Mutations in an antibody Fv modeled against a TnsA endonuclease C-terminal domain-containing protein

Target, from Bacillales: MTEKQLPRQLAKNIEWVRETLLEGAEGKLDKESLSVVMLRFLLENDELPIREVLKQFDKTEELQKGTGLFLFRYLIAKKELIIDMTKKIDLSSKVSDLLI

Starting Fv, with heavy chain (HC) and light chain (LC) each numbered sequentially: VH: QVHLQQSGAELMKPGASVKISCKATGYEKLLSAQEWVKQRPGHGLEWLGEIFMGSGFTHYNEKFKGKATFTTDTSSNTAYMQLSSLTSEDSAVYYCSRREFRGRFAYWGQGTSVTVSS VL: DIVMTQATPSIPVTPGESVSISCRSNKSVEGYPYGYNLYWFLQRPGQSPRLLIFRGTNRASGVPDRFSGSGSGTAFTLRISRVEAADVGIYFCLQNYSTYSTFGAGTKLELK

This is the structural model for those sequences.
């Protein structure tokens, strides 16, 4: 990633998370309750790849595949989870390496 | 490097409320959970719950809902626990403990003794 | 709820001996999502608890290698080789696997 690409990566990451804030997105999902559970999952499993944590969250909470990823994006958009938005969001990264 | 400093001992009357503090200094994290633990003689350690410092989301042990209330002041990196409607069963040492992100560590405060006189 | 049982409330020990402290859960804490959410603490007289072992087997920073954690499923062990007088205190296990964290009742290690 060159210095010329930093603004583009930031824009891509913003685009990737902001759609979860649209009214009606995942409308029946209890975002608040599940967000607490998600934060606990992330904190407890900080040495695991994010993709694996999100996959296990879906299984454990008996949710539709992809729900954990939606909540992850939602929490970033809400600034409840903080990441370096200037870098590529690599879900194969350890939780502790990606999240601040 | 992280230090948790708790407020001092409290001598309380039944029916009162008390608020104890836990201030973190040293290393600051945006995602961390402040946990609270009760220790009475003969009862071991009981987990009361946690609060996430950045978001303010709380998670209570059901046994202590209504008894304990957690809050934070992120500007001072301080967590608070209020105990309401005190009885003699609330007499204990209360610890704060923090688990930071990337933390396989728990940091513990020195404890705050609460004594509820009959 | 996950109940943590430490069946032995006290273990008398002579310095230099090895000792094992057991902790059992009523439900598995293994393999979720990977590894164990089981922790060991020591509380020395007059002090706050100190983390010894996290995630079943990993020593916390500054903990000597004579402390080791092992176990699987519902049965976990803290082993202390070459016990020293400074190891006296109460050892607690904790599970942080479910929505609640729960402690075992503790096992006191005391000199004969």
């Amino acid at each position: 990633m060159t210095e010329k690409q930093l603004p583009r990566q930031l824009a891509k990451n913003i685009e990737w998370v902001r759609e979860t804030l649209l009214e009606g997105a995942e409308g029946k999902l209890d975002k608040e309750s599940l967000s607490v559970v998600m934060l606990r999952f992330l904190l407890e499993n900080d040495e695991l790849p994010i993709r694996e944590v999100l996959k296990q969250f879906d299984k454990t909470e008996e949710l539709q595949k992809g729900t954990g990823l939606f909540l992850f994006r939602y929490l970033i958009a809400k600034k409840e989870l903080i990441i370096d938005m200037t870098k590529k969001i690599d879900l194969s990264s350890k939780v502790s390496d990606l999240l601040i | 490097q992280v230090h948790l400093q708790q407020s001092g001992a409290e001598l309380m009357k039944p029916g009162a409320s008390v608020k104890i503090s836990c201030k973190a200094t040293g290393y600051e994290k945006l995602l961390s959970a402040q946990e609270w633990v009760k220790q009475r003689p003969g009862h071991g350690l009981e987990w009361l719950g946690e609060i996430f410092m950045g978001s303010g989301f709380t998670h209570y042990n059901e046994k202590f809902k209504g008894k304990a209330t957690f809050t934070t002041d992120t500007s001072s990196n301080t967590a608070y626990m209020q105990l309401s409607s005190l009885t003699s069963e609330d007499s204990a040492v209360y610890y704060c403990s923090r688990r930071e992100f990337r933390g396989r560590f728990a940091y513990w405060g020195q404890g705050t003794s609460v004594t509820v006189s009959s | 709820d996950i109940v943590m049982t430490q069946a032995t409330p006290s273990i008398p020990v002579t310095p230099g001996e090895s000792v094992s402290i057991s902790c059992r859960s009523n439900k598995s804490v293994e393999g979720y999502p990977y590894g164990y959410n089981l922790y060991w603490f020591l509380q020395r007289p007059g002090q706050s608890p100190r983390l010894l072992i996290f995630r079943g087997t990993n020593r916390a920073s500054g903990v000597p290698d004579r402390f080791s954690g092992s176990g699987s499923g519902t049965a976990f062990t803290l082993r202390i080789s070459r016990v020293e007088a400074a190891d006296v205190g109460i050892y607690f296990c904790l599970q942080n696997y479910s929505t609640y964290s729960t402690f075992g009742a503790g096992t006191k290690l005391e000199l004969k």

All structures and effects described here are model predictions, untested by experiment.

1. The predicted outcome of R to D at HC position 99 with R to P at LC position 55 was a large loss of binding. In the starting design, HC R99 packed against target L43 and paired with E44, while LC R55 paired with target E47. The variant could not be placed reliably, perhaps because both salt bridges were removed and an acid was introduced near E44.

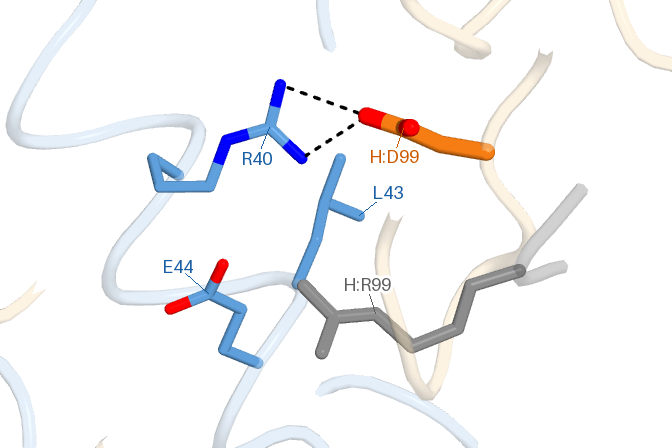
HC R to D at position 99 near target R40, L43 and E44, with the old side chain gray, the new one orange and target residues blue. The close-ups each come from a single predicted structure, whose polar contacts are dashed; the text goes by what most predictions agree on, which may be fewer bonds.

2. Following R to E at HC position 102 and N to K at LC position 37, the target was predicted to be bound about as well as by the parent sequence. HC E102 kept the backbone hydrogen bond to target D46 and added one to L43, but brought negative charge near D46 and E47. LC K37, where asparagine had no steady contact, hydrogen-bonded to the backbone of target E44. Gains and penalties may have cancelled, and neither mutation was kept.

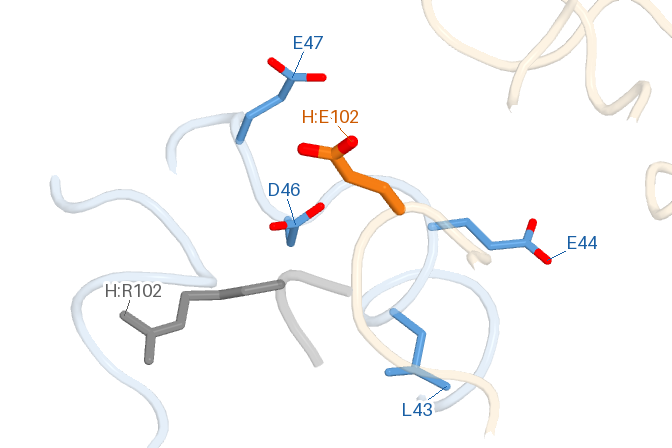
HC R to E at position 102 near target L43, E44, D46 and E47, with the old binder laid onto the new pose.

3. The modeled complex suggested that F to Y at HC position 57 with N to I at LC position 96 tightened binding. In CDR-H2, Y57 preserved the ring's packing on target S35, V36 and L39 and extended it to E32 and E80, with a hydrogen bond to E80 that phenylalanine cannot make. In CDR-L3, I96 traded a hydrogen bond to target R40 for packing against E44. Their contributions could not be separated, and both entered the parent sequence.

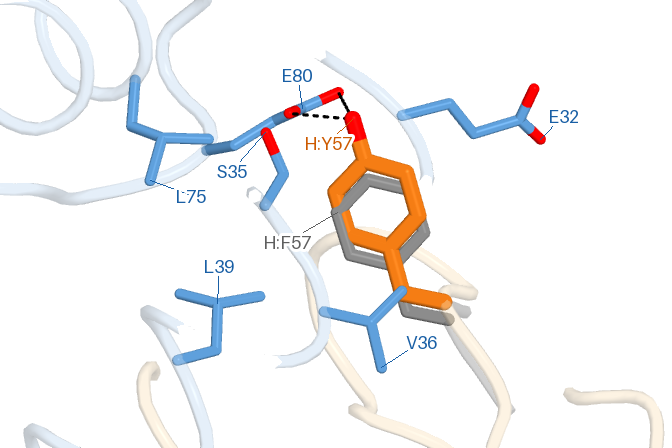
HC F to Y at position 57 near target E32, S35, V36, L39 and E80.

4. For E to Q at HC position 50, S to L at HC position 55 and Y to F at LC position 34, the computed outcome was a large loss of binding. No dependable complex emerged. HC S55 had rested against target E80, and LC Y34 only grazed target L48. HC E50 had formed a salt bridge with target R40, which neutral glutamine cannot sustain, making it a plausible but unproven cause.

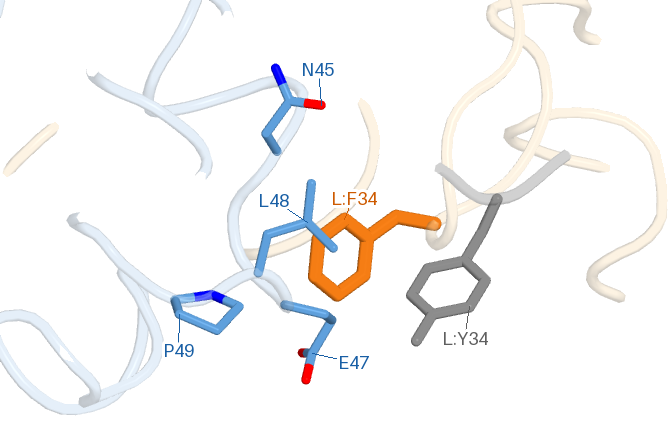
LC Y to F at position 34 near target N45, E47, L48 and P49, with the variant laid onto the earlier pose.

5. After T to R at LC position 99, the target was predicted to be bound better than by the parent sequence. The threonine, in CDR-L3, had only brushed target R40. Arginine's long aliphatic stem packed on target V37 and its charged tip paired with E61, which probably explains the gain. Neighboring LC Y97 and Y100 also acquired backbone hydrogen bonds to target R40, although HC L31 lost its bond to target I100. The mutation was carried forward.

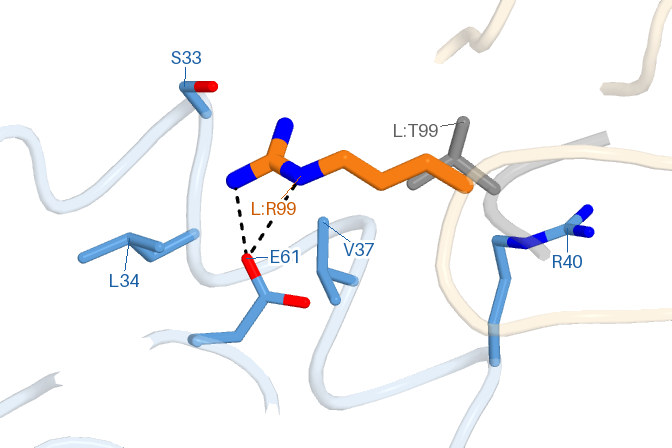
LC T to R at position 99 near target V37, R40 and E61.

6. Modeling suggested that F to L at HC position 52 loosened binding. The phenylalanine had covered target L39, R40 and L43, whereas leucine met V36, L39 and E80 in a shifted pose. HC L30 also came away from target I82 and I100, and new hydrogen bonds elsewhere did not compensate. The broad ring seemed to help seat the Fv on this helix, and it was retained.

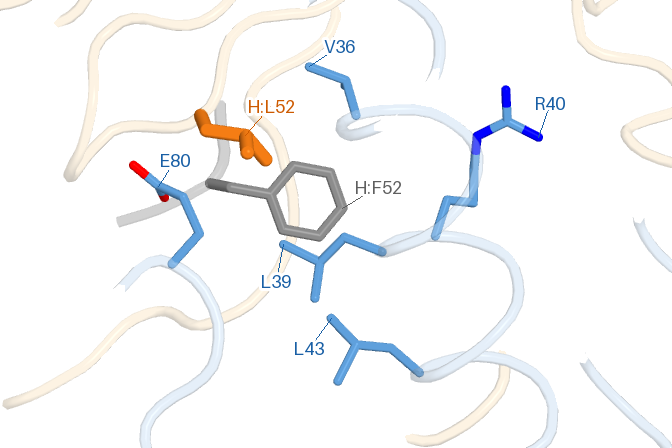
HC F to L at position 52 near target V36, L39, R40, L43 and E80.

7. The predicted result of G to K at HC position 103, S to Q at LC position 98 and Y to S at LC position 100 was a large loss of binding. HC position 103 made no steady contact in either form. LC Q98 kept the backbone bond to target R40 but lost serine's packing on F41 and hydrogen bond to E61. LC S100 lost the tyrosine's backbone bond to target R40, and the pose shifted. Disturbing CDR-L3 was a likely cause, though replacing the HC glycine could also have strained its loop.

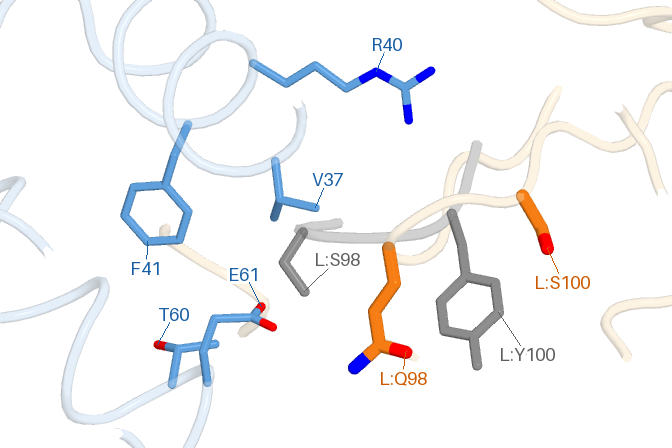
LC S to Q at position 98 and Y to S at position 100 near target V37, R40, F41 and E61.

8. Following G to N at LC position 31, the target was expected to be bound about as well as by the parent sequence. Neither residue touched the target steadily, so this CDR-L1 position apparently had little to contribute. The glycine stayed.

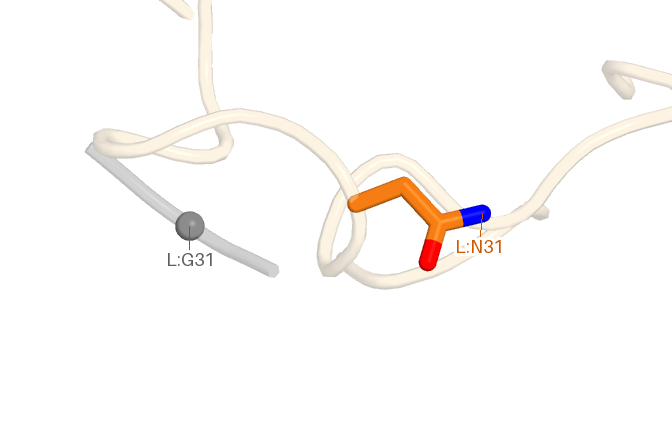
LC G to N at position 31, with the old binder laid onto the new pose and no target residue close enough to draw.

9. The model suggested that L to R at HC position 31, F to L at HC position 101 and P to R at LC position 33 together loosened binding. The Fv adopted a different pose. HC R31 left target L43 and L81 for salt bridges with D46 and E47, and LC R33 left target L48 to pair with E62. HC L101 met target R40, away from the phenylalanine's site around L43, V95 and L99. The new salt bridges apparently could not replace the original hydrophobic packing.

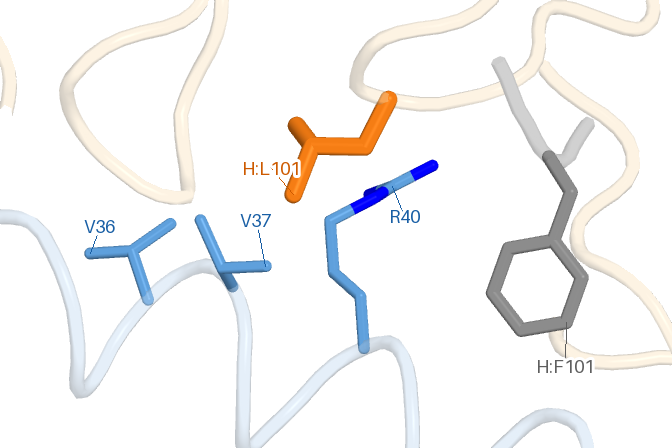
HC F to L at position 101 near target V36, V37 and R40, with the old binder laid onto the new pose.

10. The computed outcome of G to T at HC position 54 with Y to N at HC position 57 was no real change in binding. HC T54 packed on target I82, where glycine had made no steady contact. HC N57 held target V36 and L39 but gave up E32, S35 and the hydrogen bond to E80. One effect may have offset the other, and the parent sequence stood.

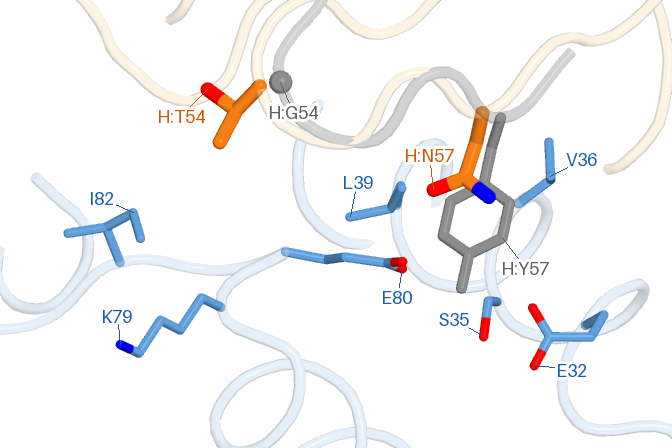
HC G to T at position 54 and Y to N at position 57 near target V36, L39, E80 and I82.

11. With L to Y at HC position 31, G to T at HC position 54 and F to L at HC position 101, the target was predicted to be bound better than by the parent sequence. In CDR-H1, Y31 kept leucine's packing on target L43 and L81, added L39 and L99, and hydrogen-bonded to the backbones of L39 and I100. A polar-tipped ring seemed to suit this hydrophobic patch better than the arginine of trial 9. HC T54 again met target I82, while HC L101 retained target L43, S96 and L99 but lost D46 and V95. No mutation could be credited alone, and all three were kept.

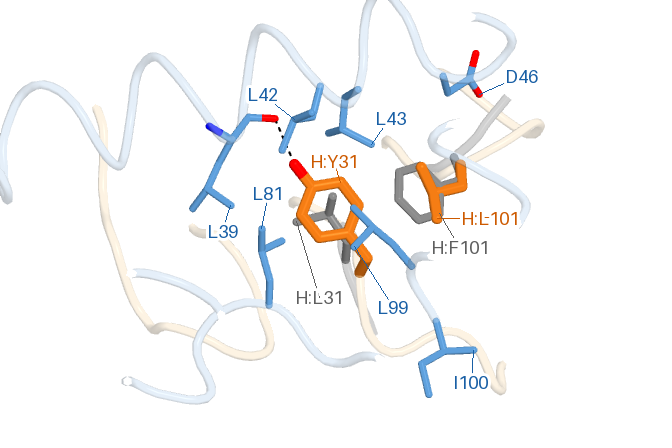
HC L to Y at position 31 and F to L at position 101 near target L39, L43, L81, L99 and I100.

12. The modeled complex suggested that Y to N at HC position 57 with Y to L at LC position 32 greatly loosened binding. HC N57 still hydrogen-bonded to target E80 but packed only on V36, and HC Y31 lost its bonds to target L39 and I100. LC L32 kept target L48 and added N45 and Q56, so its own contacts did not explain the loss. HC N57 had been tolerated in trial 10, where T54 arrived with it, leaving the blame uncertain.

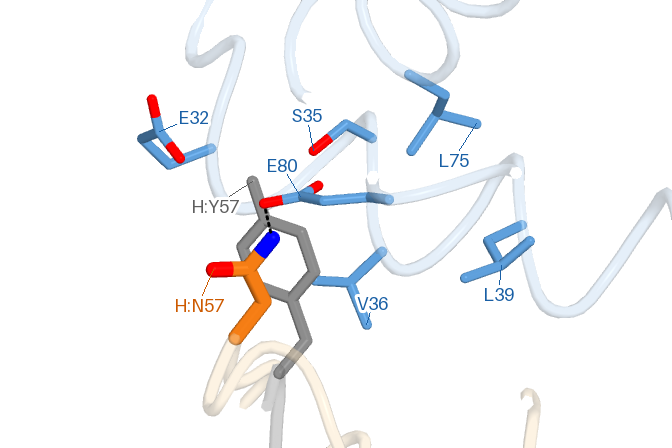
HC Y to N at position 57 near target E32, S35, V36, L39 and E80.

13. The predicted outcome of P to D at LC position 33 was a large loss of binding. Proline had packed against target L48, and the variant gave no trustworthy pose. Aspartate is a poor partner for leucine, especially beside the acidic target D46 and E47, and losing proline's rigidity may also have unsettled CDR-L1.

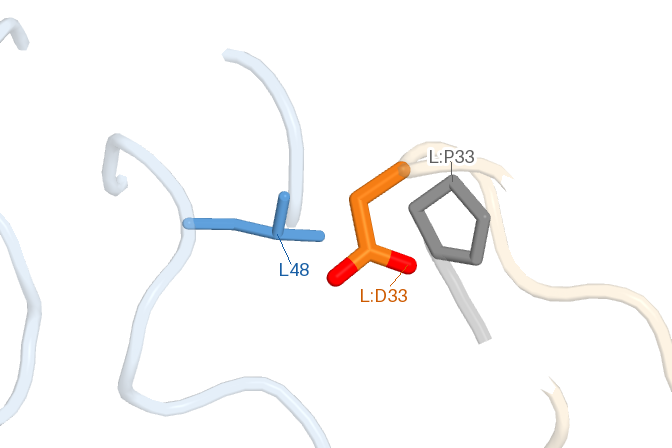
LC P to D at position 33 near target L48.

14. Following F to L at HC position 52 and Y to L at LC position 32, the target was predicted to be bound far worse than by the parent sequence. As in trial 6, HC L52 lost target R40 and L43 and the pose shifted, this time breaking the hydrogen bonds of HC Y31. LC L32 kept target L48 and added Q56. Its presence in two large losses cast suspicion on it, but it was never tried alone.

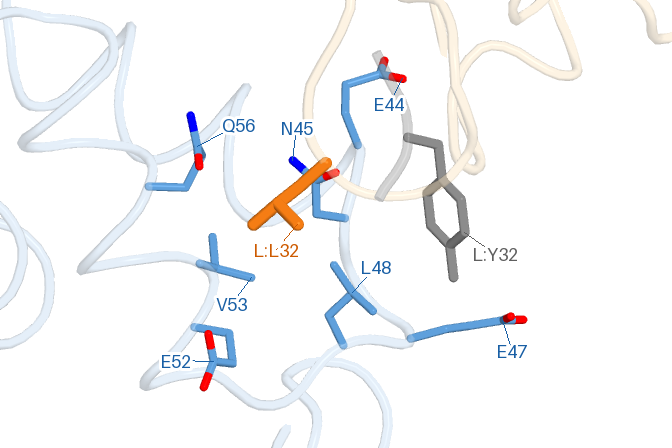
LC Y to L at position 32 near target N45, L48 and Q56.

15. Modeling suggested that R to H at HC position 99 with Y to F at LC position 97 loosened binding. HC H99 still packed on target L43 but lost the salt bridge to E44, while LC F97 preserved the backbone bond to target R40. Consistent with trial 1, the arginine's pairing with E44 probably outweighed its nearness to the like-charged target R40.

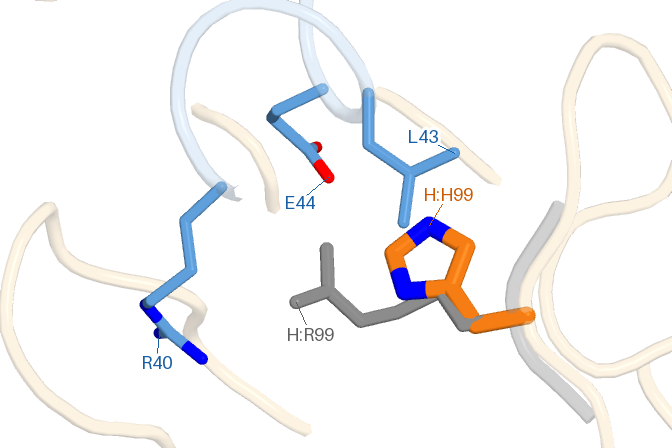
HC R to H at position 99 near target R40, L43 and E44.

The best design came from trial 11 and was predicted to bind far better than the starting Fv, with a confidently modeled interface. It carried HC Y31, T54, Y57 and L101, and LC I96 and R99.

Final sequence: VH: QVHLQQSGAELMKPGASVKISCKATGYEKLYSAQEWVKQRPGHGLEWLGEIFMTSGYTHYNEKFKGKATFTTDTSSNTAYMQLSSLTSEDSAVYYCSRRELRGRFAYWGQGTSVTVSS VL: DIVMTQATPSIPVTPGESVSISCRSNKSVEGYPYGYNLYWFLQRPGQSPRLLIFRGTNRASGVPDRFSGSGSGTAFTLRISRVEAADVGIYFCLQIYSRYSTFGAGTKLELK

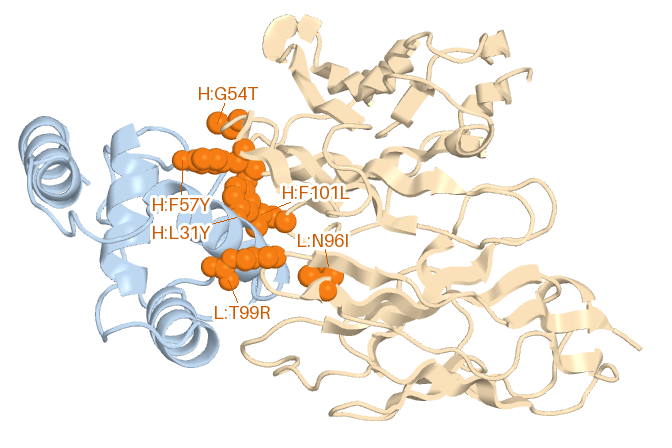
The whole final complex, with the target pale blue, the binder pale orange and side chains that differ from the start as orange spheres.

The predictions favored a binder that gripped the target helix bearing L39, R40, L43 and E44 with both chains. The hydrophobic surface running from L39 and L43 to L81, I82 and L99 suited aromatics at HC positions 31 and 52, flanked by HC L30, T54 and L101. Tyrosine at HC position 57 combined packing with a hydrogen bond to target E80. Charges were favored where they had a specific partner: HC E50 with target R40, HC R99 with target E44, and LC R99 with target E61. The CDR-L3 backbone held target R40, while LC Y32 and P33 covered target L48.

The clearest things to avoid, each tried alone, were leucine in place of HC F52 and aspartate in place of LC P33. Combined mutations also argued against removing the established salt bridges, reworking LC S98 and Y100, or putting arginine on the hydrophobic patches.